# Designing a nanobody against a Bacillota winged helix-turn-helix domain-containing protein

Target sequence: MEGKEVNLTVTEYKLLEILAKNKGKVITKDRLLDKVWDSNGNFVDENTLSVNIRRLRKKIEKDSKKPEYIITVFGIGYTFGE

Starting nanobody, numbered sequentially along the chain: QVQLQESGGGLVQAGGSLRLSCAVSGISLSDSTMYWYRQAPGKQRELVAIILAKNIIVYADSAKGRFTISRDNTKNTVYLQMDNLKPEDTAVYYCNATYFPGSYWGQGTQVTVSS

Predicted starting complex, target first:
């Protein structure tokens, strides 16, 4: 079975690393915003996070509308499946 | 108990190749996301490559085109093939597995690339 290489932006890469490293734990939206984006004086909102999550899903999920890796926990944040 | 053991490091001239191995016991690789990290002296540990359970592979920019991560589930072993090595690749290389409920690390293997 051949592996499939995927190219991620810096932001997508950080998101994947954090979520995959914490597999089985729910990481809140606020925690993701703090860890991935520079919070010192910079405004980044949940919209920016959701856009990057959507982009990441399109690159690594077989079907981005039925994700198996990047799973939404509604009202809380995201977790890593699989 | 989960154990990871890296091997295959050593001294190599620039332009050369090395193949690192990470032997895994206590978990099945087919269900795990596997990582290679490296840490050069005085620098933070950096992620080099990821292979997800369904064989989606992501590389750091510094590794693209030169490094290849793979796994052999029958040997429960993850590999990092490193080609066209450069002095800046000199570091201790670590394999890492995330398998609920924990995250597991190997002891590291030294790679030294001379000019």
């Amino acid at each position: 079975m051949e592996g499939k290489e995927v190219n991620l932006t810096v932001t997508e890469y950080k998101l994947l690393e954090i979520l995959a490293k914490n597999k089985g734990k729910v990481i809140t939206k606020d925690r993701l915003l703090d860890k991935v984006w520079d919070s010192n004086g910079n405004f980044v909102d949940e919209n920016t996070l959701s856009v990057n999550i959507r982009r990441l899903r399109k690159k690594i999920e077989k079907d981005s509308k039925k994700p198996e890796y990047i799973i939404t926990v509604f009202g809380i944040g995201y977790t890593f499946g699989e | 108990q989960v154990q990871l053991q890296e091997s295959g490091g050593g001294l190599v001239q620039a332009g050369g190749s090395l193949r690192l191995s990470c032997a895994v016991s206590g978990i099945s690789l087919s269900d795990s996301t596997m990582y290679w990290y490296r840490q050069a002296p005085g620098k933070q540990r950096e992620l080099v490559a990821i292979i997800l359970a369904k064989n989606i592979i992501v590389y750091a920019d510094s590794a693209k085109g030169r490094f290849t991560i793979s796994r052999d589930n029958t040997k429960n072993t993850v590999y990092l093939q490193m080609d066209n090595l450069k002095p800046e690749d000199t570091a201790v290389y670590y394999c890492n597995a995330t398998y609920f409920p924990g995250s597991y690390w190997g002891q590291g293997t030294q790679v030294t690339v001379s000019s």

All structures and outcomes here come from computation, and none has been measured in an experiment.

## CDR2 and the target's loops

Binder Y59, in CDR2, rests against target E5. What does Y59E do?

Result: Predicted binding is much weaker, and the starting sequence remains the working design. The variant cannot be placed reliably on the target. A likely reason is that glutamate removes an aromatic surface and brings a negative charge close to another one.

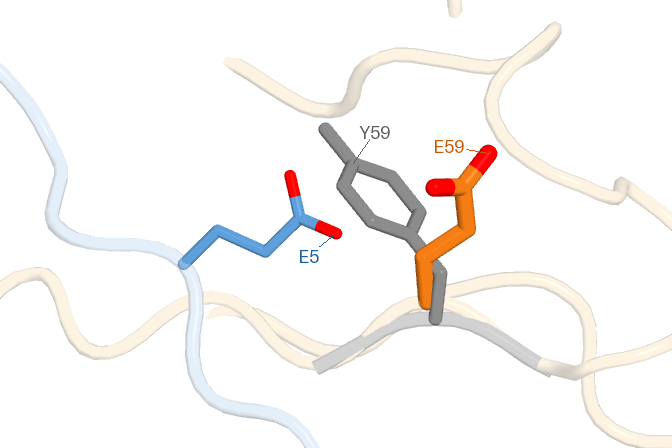
Y59E near target E5, with the variant laid onto the earlier pose; in the close-ups, old side chains are gray, new ones orange and target residues blue. Each close-up shows one of several predicted models, with close polar atoms joined by dashes; the discussion ignores those that don't recur across predictions.

In CDR2, A53 only grazes target Y69 and E82. K54 forms salt bridges with target E68 and E82 and contacts Y69, while N55 bonds backbone to backbone with target K4. How does a design with A53S, K54R and N55G fare?

Result: Computed binding goes up, and this becomes the working design. S53 hydrogen-bonds to target Y69 and E82, R54 keeps the E68 salt bridge, and G55 pairs with the backbone of target G3. Binder T33 and R71 now reach target E82 and E2, respectively, although Y37 loses its bond to target E17. The serine hydroxyl plausibly suits its polar neighbours, but the three mutations cannot be credited separately.

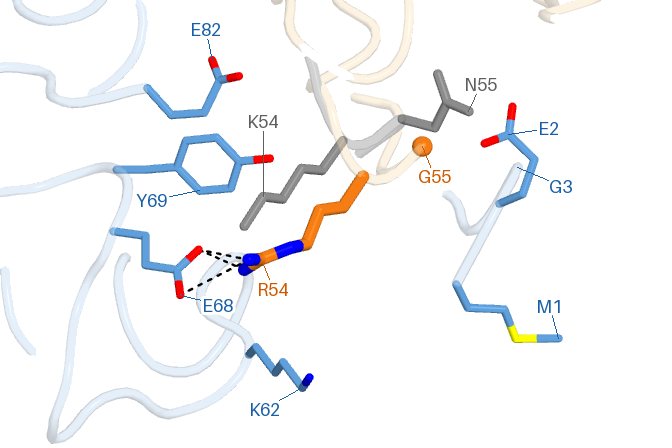
K54R and N55G, with target residues including G3, E68, Y69 and E82.

Binder S32, in CDR1, lightly brushes target E82. L52 lies against target I60 and Y69, and R54 pairs with target E68. What follows from S32E, L52F and R54F?

Result: The design is a poorer predicted binder and is set aside. Neither E32 nor F52 holds a lasting contact, and F54 leans on target Y69 without the salt bridge. Lost charge pairing, a poorly fitting ring at 52 or repulsion between binder E32 and target E82 could each contribute.

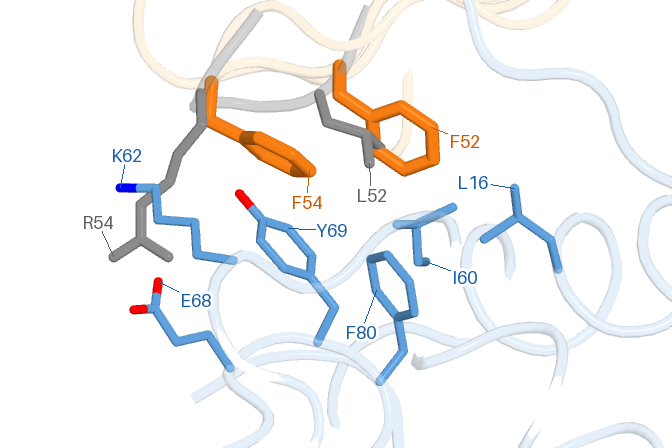
R54F and L52F, with target residues including I60, E68 and Y69.

## CDR3 and CDR2, from target K21 to Y69

Binder S103, in CDR3, has no consistent contact with the target. What is the effect of S103D?

Result: The mutation is predicted to boost binding and joins the working design. D103 forms a salt bridge with target K21, a helix residue that binder Y35 and N96 now also engage. Binder Y37 regains its bond to target E17. The carboxylate probably holds the flexible lysine where several binder residues can use it.

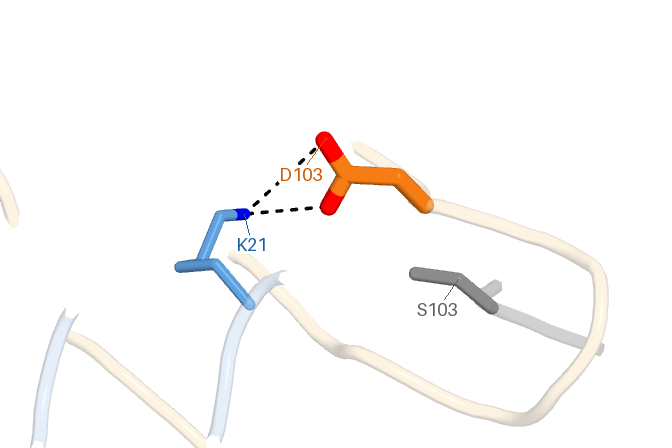
S103D beside target K21.

Binder S53 hydrogen-bonds to target Y69 and E82, and T98 in CDR3 sits against target K21. How do S53T and T98V perform together?

Result: Computed binding goes down, so neither is adopted here. V98 still touches target K21 and T53 still bonds to target Y69, but binder positions 53 and 33 both lose their hydrogen bonds to target E82. Threonine's extra methyl may disturb this polar cluster, though the design does not separate the two mutations.

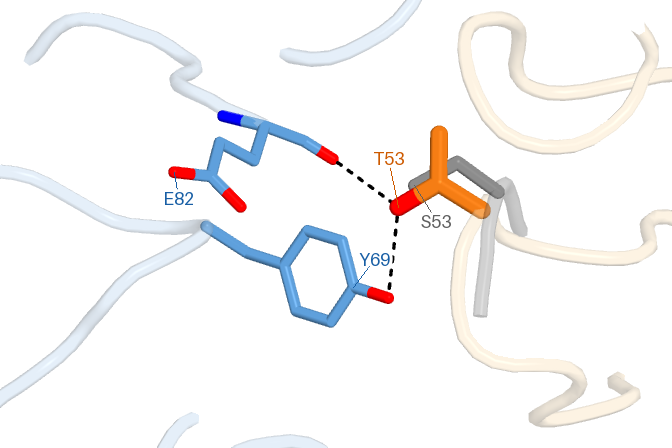
S53T with target Y69 and E82.

Binder L52 touches target I60 and Y69, R54 engages target E68 and Y69, and N96 in CDR3 hydrogen-bonds to target K21. What happens with L52Y, R54N and N96Y?

Result: Predicted binding is far weaker, and the working design stands. No dependable binding arrangement emerges, so there are no new contacts to interpret. Two bulky rings and the loss of a positive charge are all possible causes.

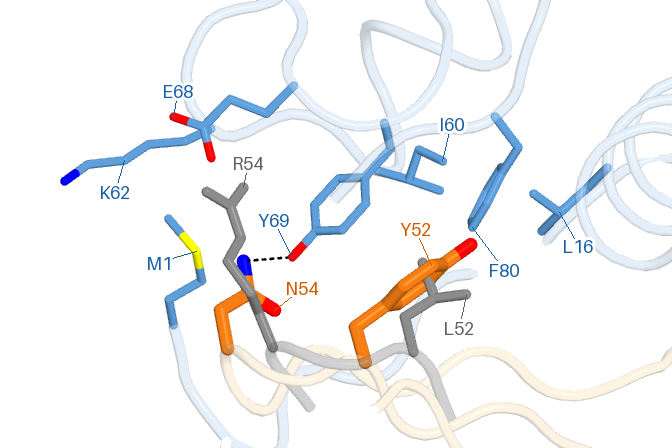
R54N and L52Y, with target residues including I60, E68 and Y69.

## The target's N-terminus, helical face and C-terminus

Binder I57, in CDR2, lies against target G3 and pairs with the backbone of target K4 and V6. What does I57F change?

Result: This is a much poorer predicted binder, and isoleucine stays. F57 keeps the same contacts, and the shifts elsewhere are modest, including binder I56 leaving target M1. The contacts do not explain the drop.

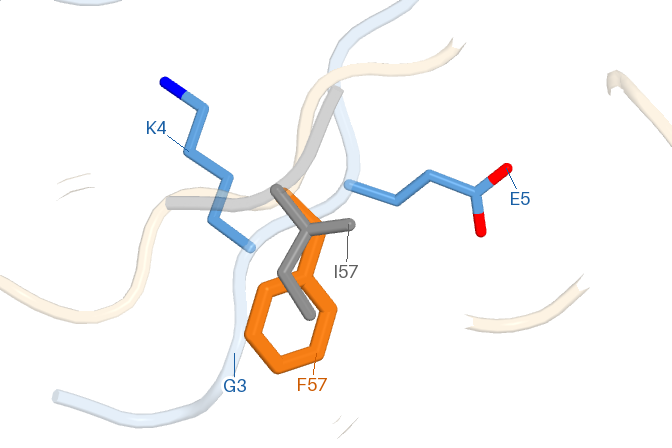
I57F alongside target G3, K4 and E5.

Binder Y35, in CDR1, hydrogen-bonds to the backbone of target A20 and lies against target K21. How does Y35K fare?

Result: The mutation is predicted to diminish binding sharply and is discarded. K35 makes only glancing contact with target A20, and binder Y37, L47 and I50 lose interactions with target E17, Y13 and L16, respectively. Lysine lacks tyrosine's flat ring and may be repelled by target K21, apparently loosening the hold along this helix.

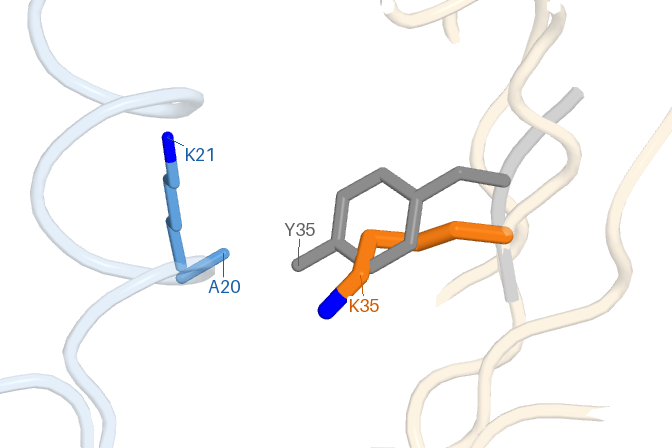
Y35K near target A20 and K21.

In CDR2, S53 bonds to target Y69 and E82, R54 pairs with target E68, and I57 runs along target G3, K4 and V6. What comes of S53R, R54N and I57Y?

Result: Computed binding falls steeply, leaving the working design unchanged. R53 reaches the backbone of target E82, and Y57 adds a hydrogen bond to target E2. However, N54 cannot form the E68 salt bridge, and binder T33, Y35 and F100 all lose contacts. The new bonds seem not to offset these losses, and no single mutation can be blamed.

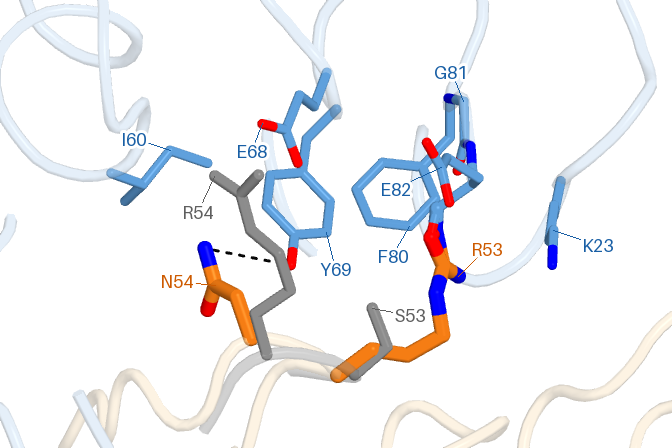
R54N and S53R, with target residues including E68, Y69 and E82.

## Around target V6, Y13 and K21

Binder V58, in CDR2, nestles against target L8 and Y13, while T98 touches target K21. What do V58T and T98V do together?

Result: Predicted binding is stronger, and both enter the working design. T58 keeps valine's contacts and adds a hydrogen bond to the backbone of target V6. V98 stays against target K21, and binder A60 gains a backbone bond to target Y13. Threonine offers valine's shape plus a hydroxyl, an appealing explanation, although neither mutation is tested alone.

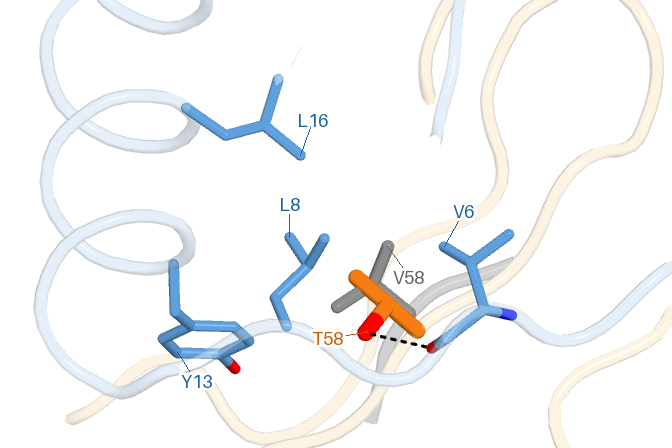
V58T among target V6, L8, Y13 and L16.

Binder V98 rests on target K21. What is the effect of V98W?

Result: The design is a far poorer predicted binder, so valine is retained. W98 lies against target K23 and G24 instead. Binder Y35, N96 and D103 also turn to target K23, and the bonds to target A20 and E17 disappear. The large indole probably shifts the nanobody from its seat on the helix.

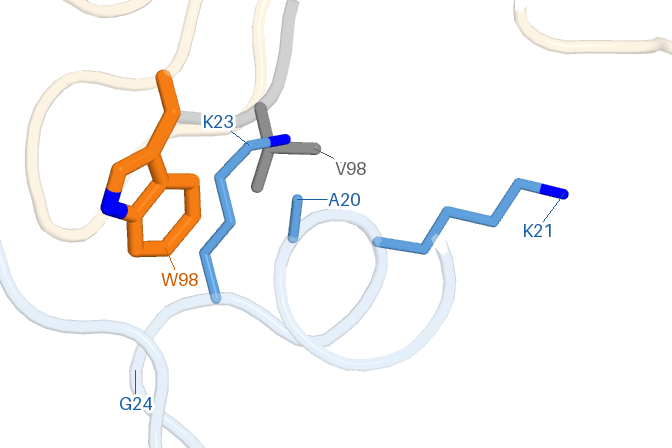
V98W with target A20, K21, K23 and G24.

Binder D103 forms a salt bridge with target K21. What happens with D103I?

Result: Computed binding goes down a long way, and aspartate stays. I103 scarcely reaches target K21, while binder T33 and Y35 lose their bonds to target E82 and A20, respectively. Like the original serine, isoleucine cannot pair with the lysine's charge, which supports a role for the salt bridge.

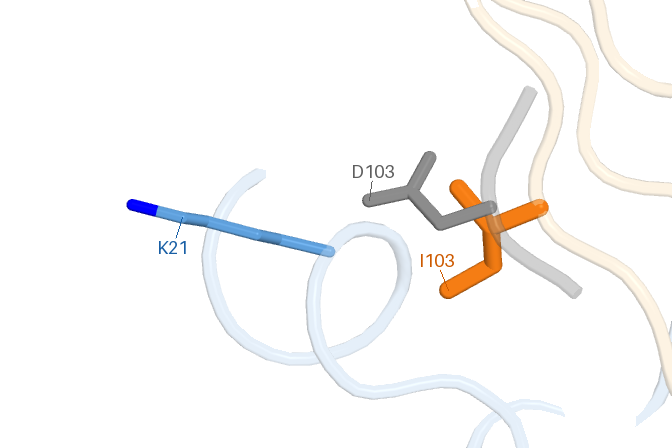
D103I near target K21, with the previous binder laid onto the new pose.

Binder T58 bonds to the backbone of target V6 and touches target V6, L8 and Y13. How does T58M fare?

Result: Predicted binding is much weaker, and threonine is kept. M58 touches target V6, L8 and L16, but gives up Y13 and the hydrogen bond. Bonds to target E82 and A20 are lost too. Valine also lacks a hydroxyl and is accommodated in earlier designs, so methionine's length is probably part of the problem.

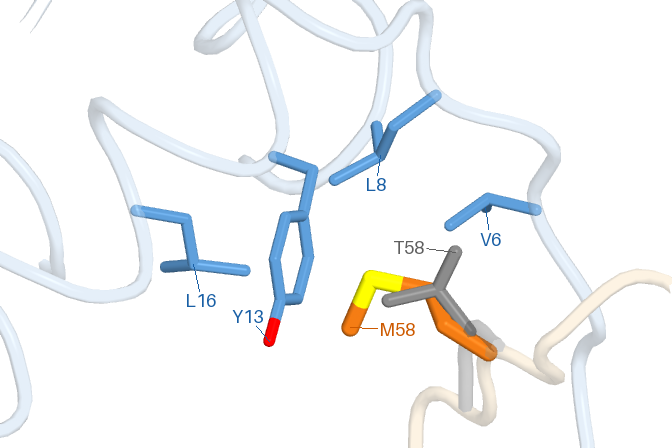
T58M among target V6, L8, Y13 and L16.

Binder L52 sits against target I60 and Y69, and T58 contacts target V6, L8 and Y13. What follows from L52F and T58S?

Result: The pair is predicted to diminish binding greatly and is not carried forward. The model finds no trustworthy placement for this nanobody. Serine lacks threonine's methyl, and phenylalanine may fit poorly. Every design with a ring at 52 has lost ground, but always alongside other mutations.

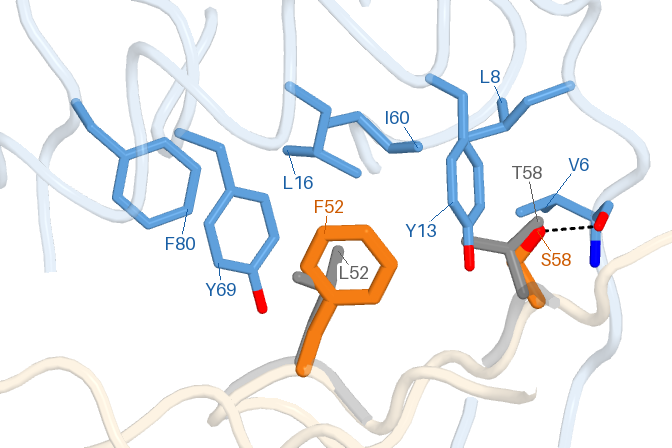
T58S and L52F, with target residues including L8, Y13, I60 and Y69.

## CDR1, CDR3 and the target's lysines

Binder S32 makes only faint contact with target E82. What does S32N do?

Result: It gives a better predicted binder and becomes the working design. N32 hydrogen-bonds to target K23, and binder S53 and V98 gain backbone bonds to target E82 and K23, respectively. The amide apparently reaches a partner that serine misses. Reach alone seems insufficient, since the earlier E32, introduced with other mutations, made no lasting contact.

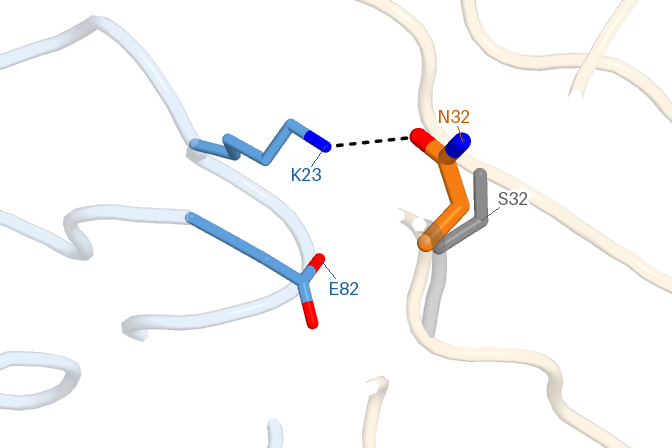
S32N with target K23 and E82.

Binder N32 bonds to target K23, and D103 pairs with target K21. How does a design with N32L and D103E perform?

Result: Computed binding drops heavily, and the working design is unchanged. E103 preserves the salt bridge, but L32 has no stable contact, and binder T33 and S53 lose bonds to target E82. Leucine's inability to hydrogen-bond is a plausible cause, though the longer acid at 103 may also contribute.

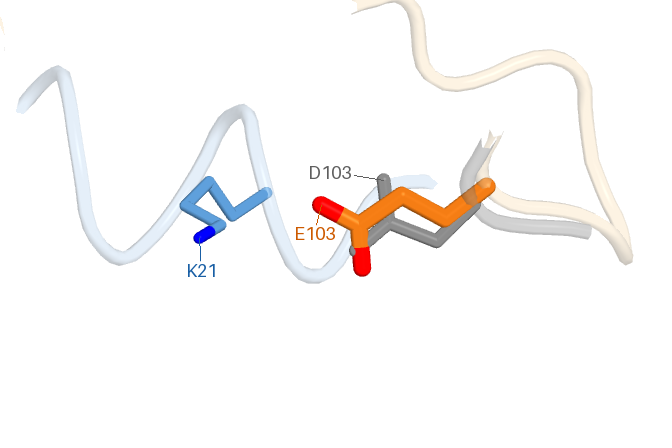
D103E beside target K21.

## What this target wants from a binder

The best design carries S32N, A53S, K54R, N55G, V58T, T98V and S103D. Its predicted binding is far stronger than that of the starting nanobody, and its interface is modelled with confidence.

Final sequence: QVQLQESGGGLVQAGGSLRLSCAVSGISLSDNTMYWYRQAPGKQRELVAIILSRGIITYADSAKGRFTISRDNTKNTVYLQMDNLKPEDTAVYYCNAVYFPGDYWGQGTQVTVSS

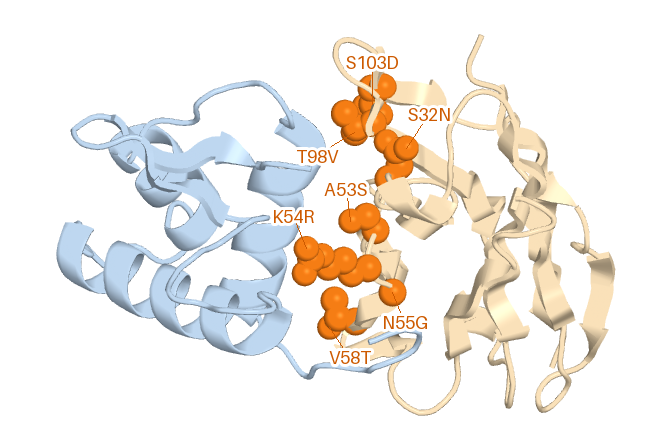
The final complex, with the target in pale blue, the binder in pale orange and side chains that differ from the start as orange spheres.

On the target's helical face, the predictions favor surrounding K21 with an acid at binder 103, tyrosine at 35, asparagine at 96 and a compact side chain at 98. Binder Y37, L47 and I50 extend this contact over target E17, Y13 and L16. Single mutations give the clearest support for binder D103 and Y35, and for N32, whose amide meets target K23.

Along the target's N-terminal stretch, the predictions favor backbone pairing through binder G55 and I57, with Y59 against target E5. Position 58 suits a small, branched residue, with threonine also bonding to the backbone of target V6.

Near target I60, E68, Y69 and E82, the favored designs have leucine at binder 52, serine at 53 and a positive charge at 54, with T33 bonding to target E82. These preferences are less certain because they rest on combined mutations.

The predictions argue against greater bulk at binder 57, 58 and 98, and probably 52. They also disfavor an acid at 59, lysine at 35 and a hydrophobic replacement for D103. Overall, they favor modestly sized side chains that add a hydrogen bond or salt bridge while preserving the existing fit.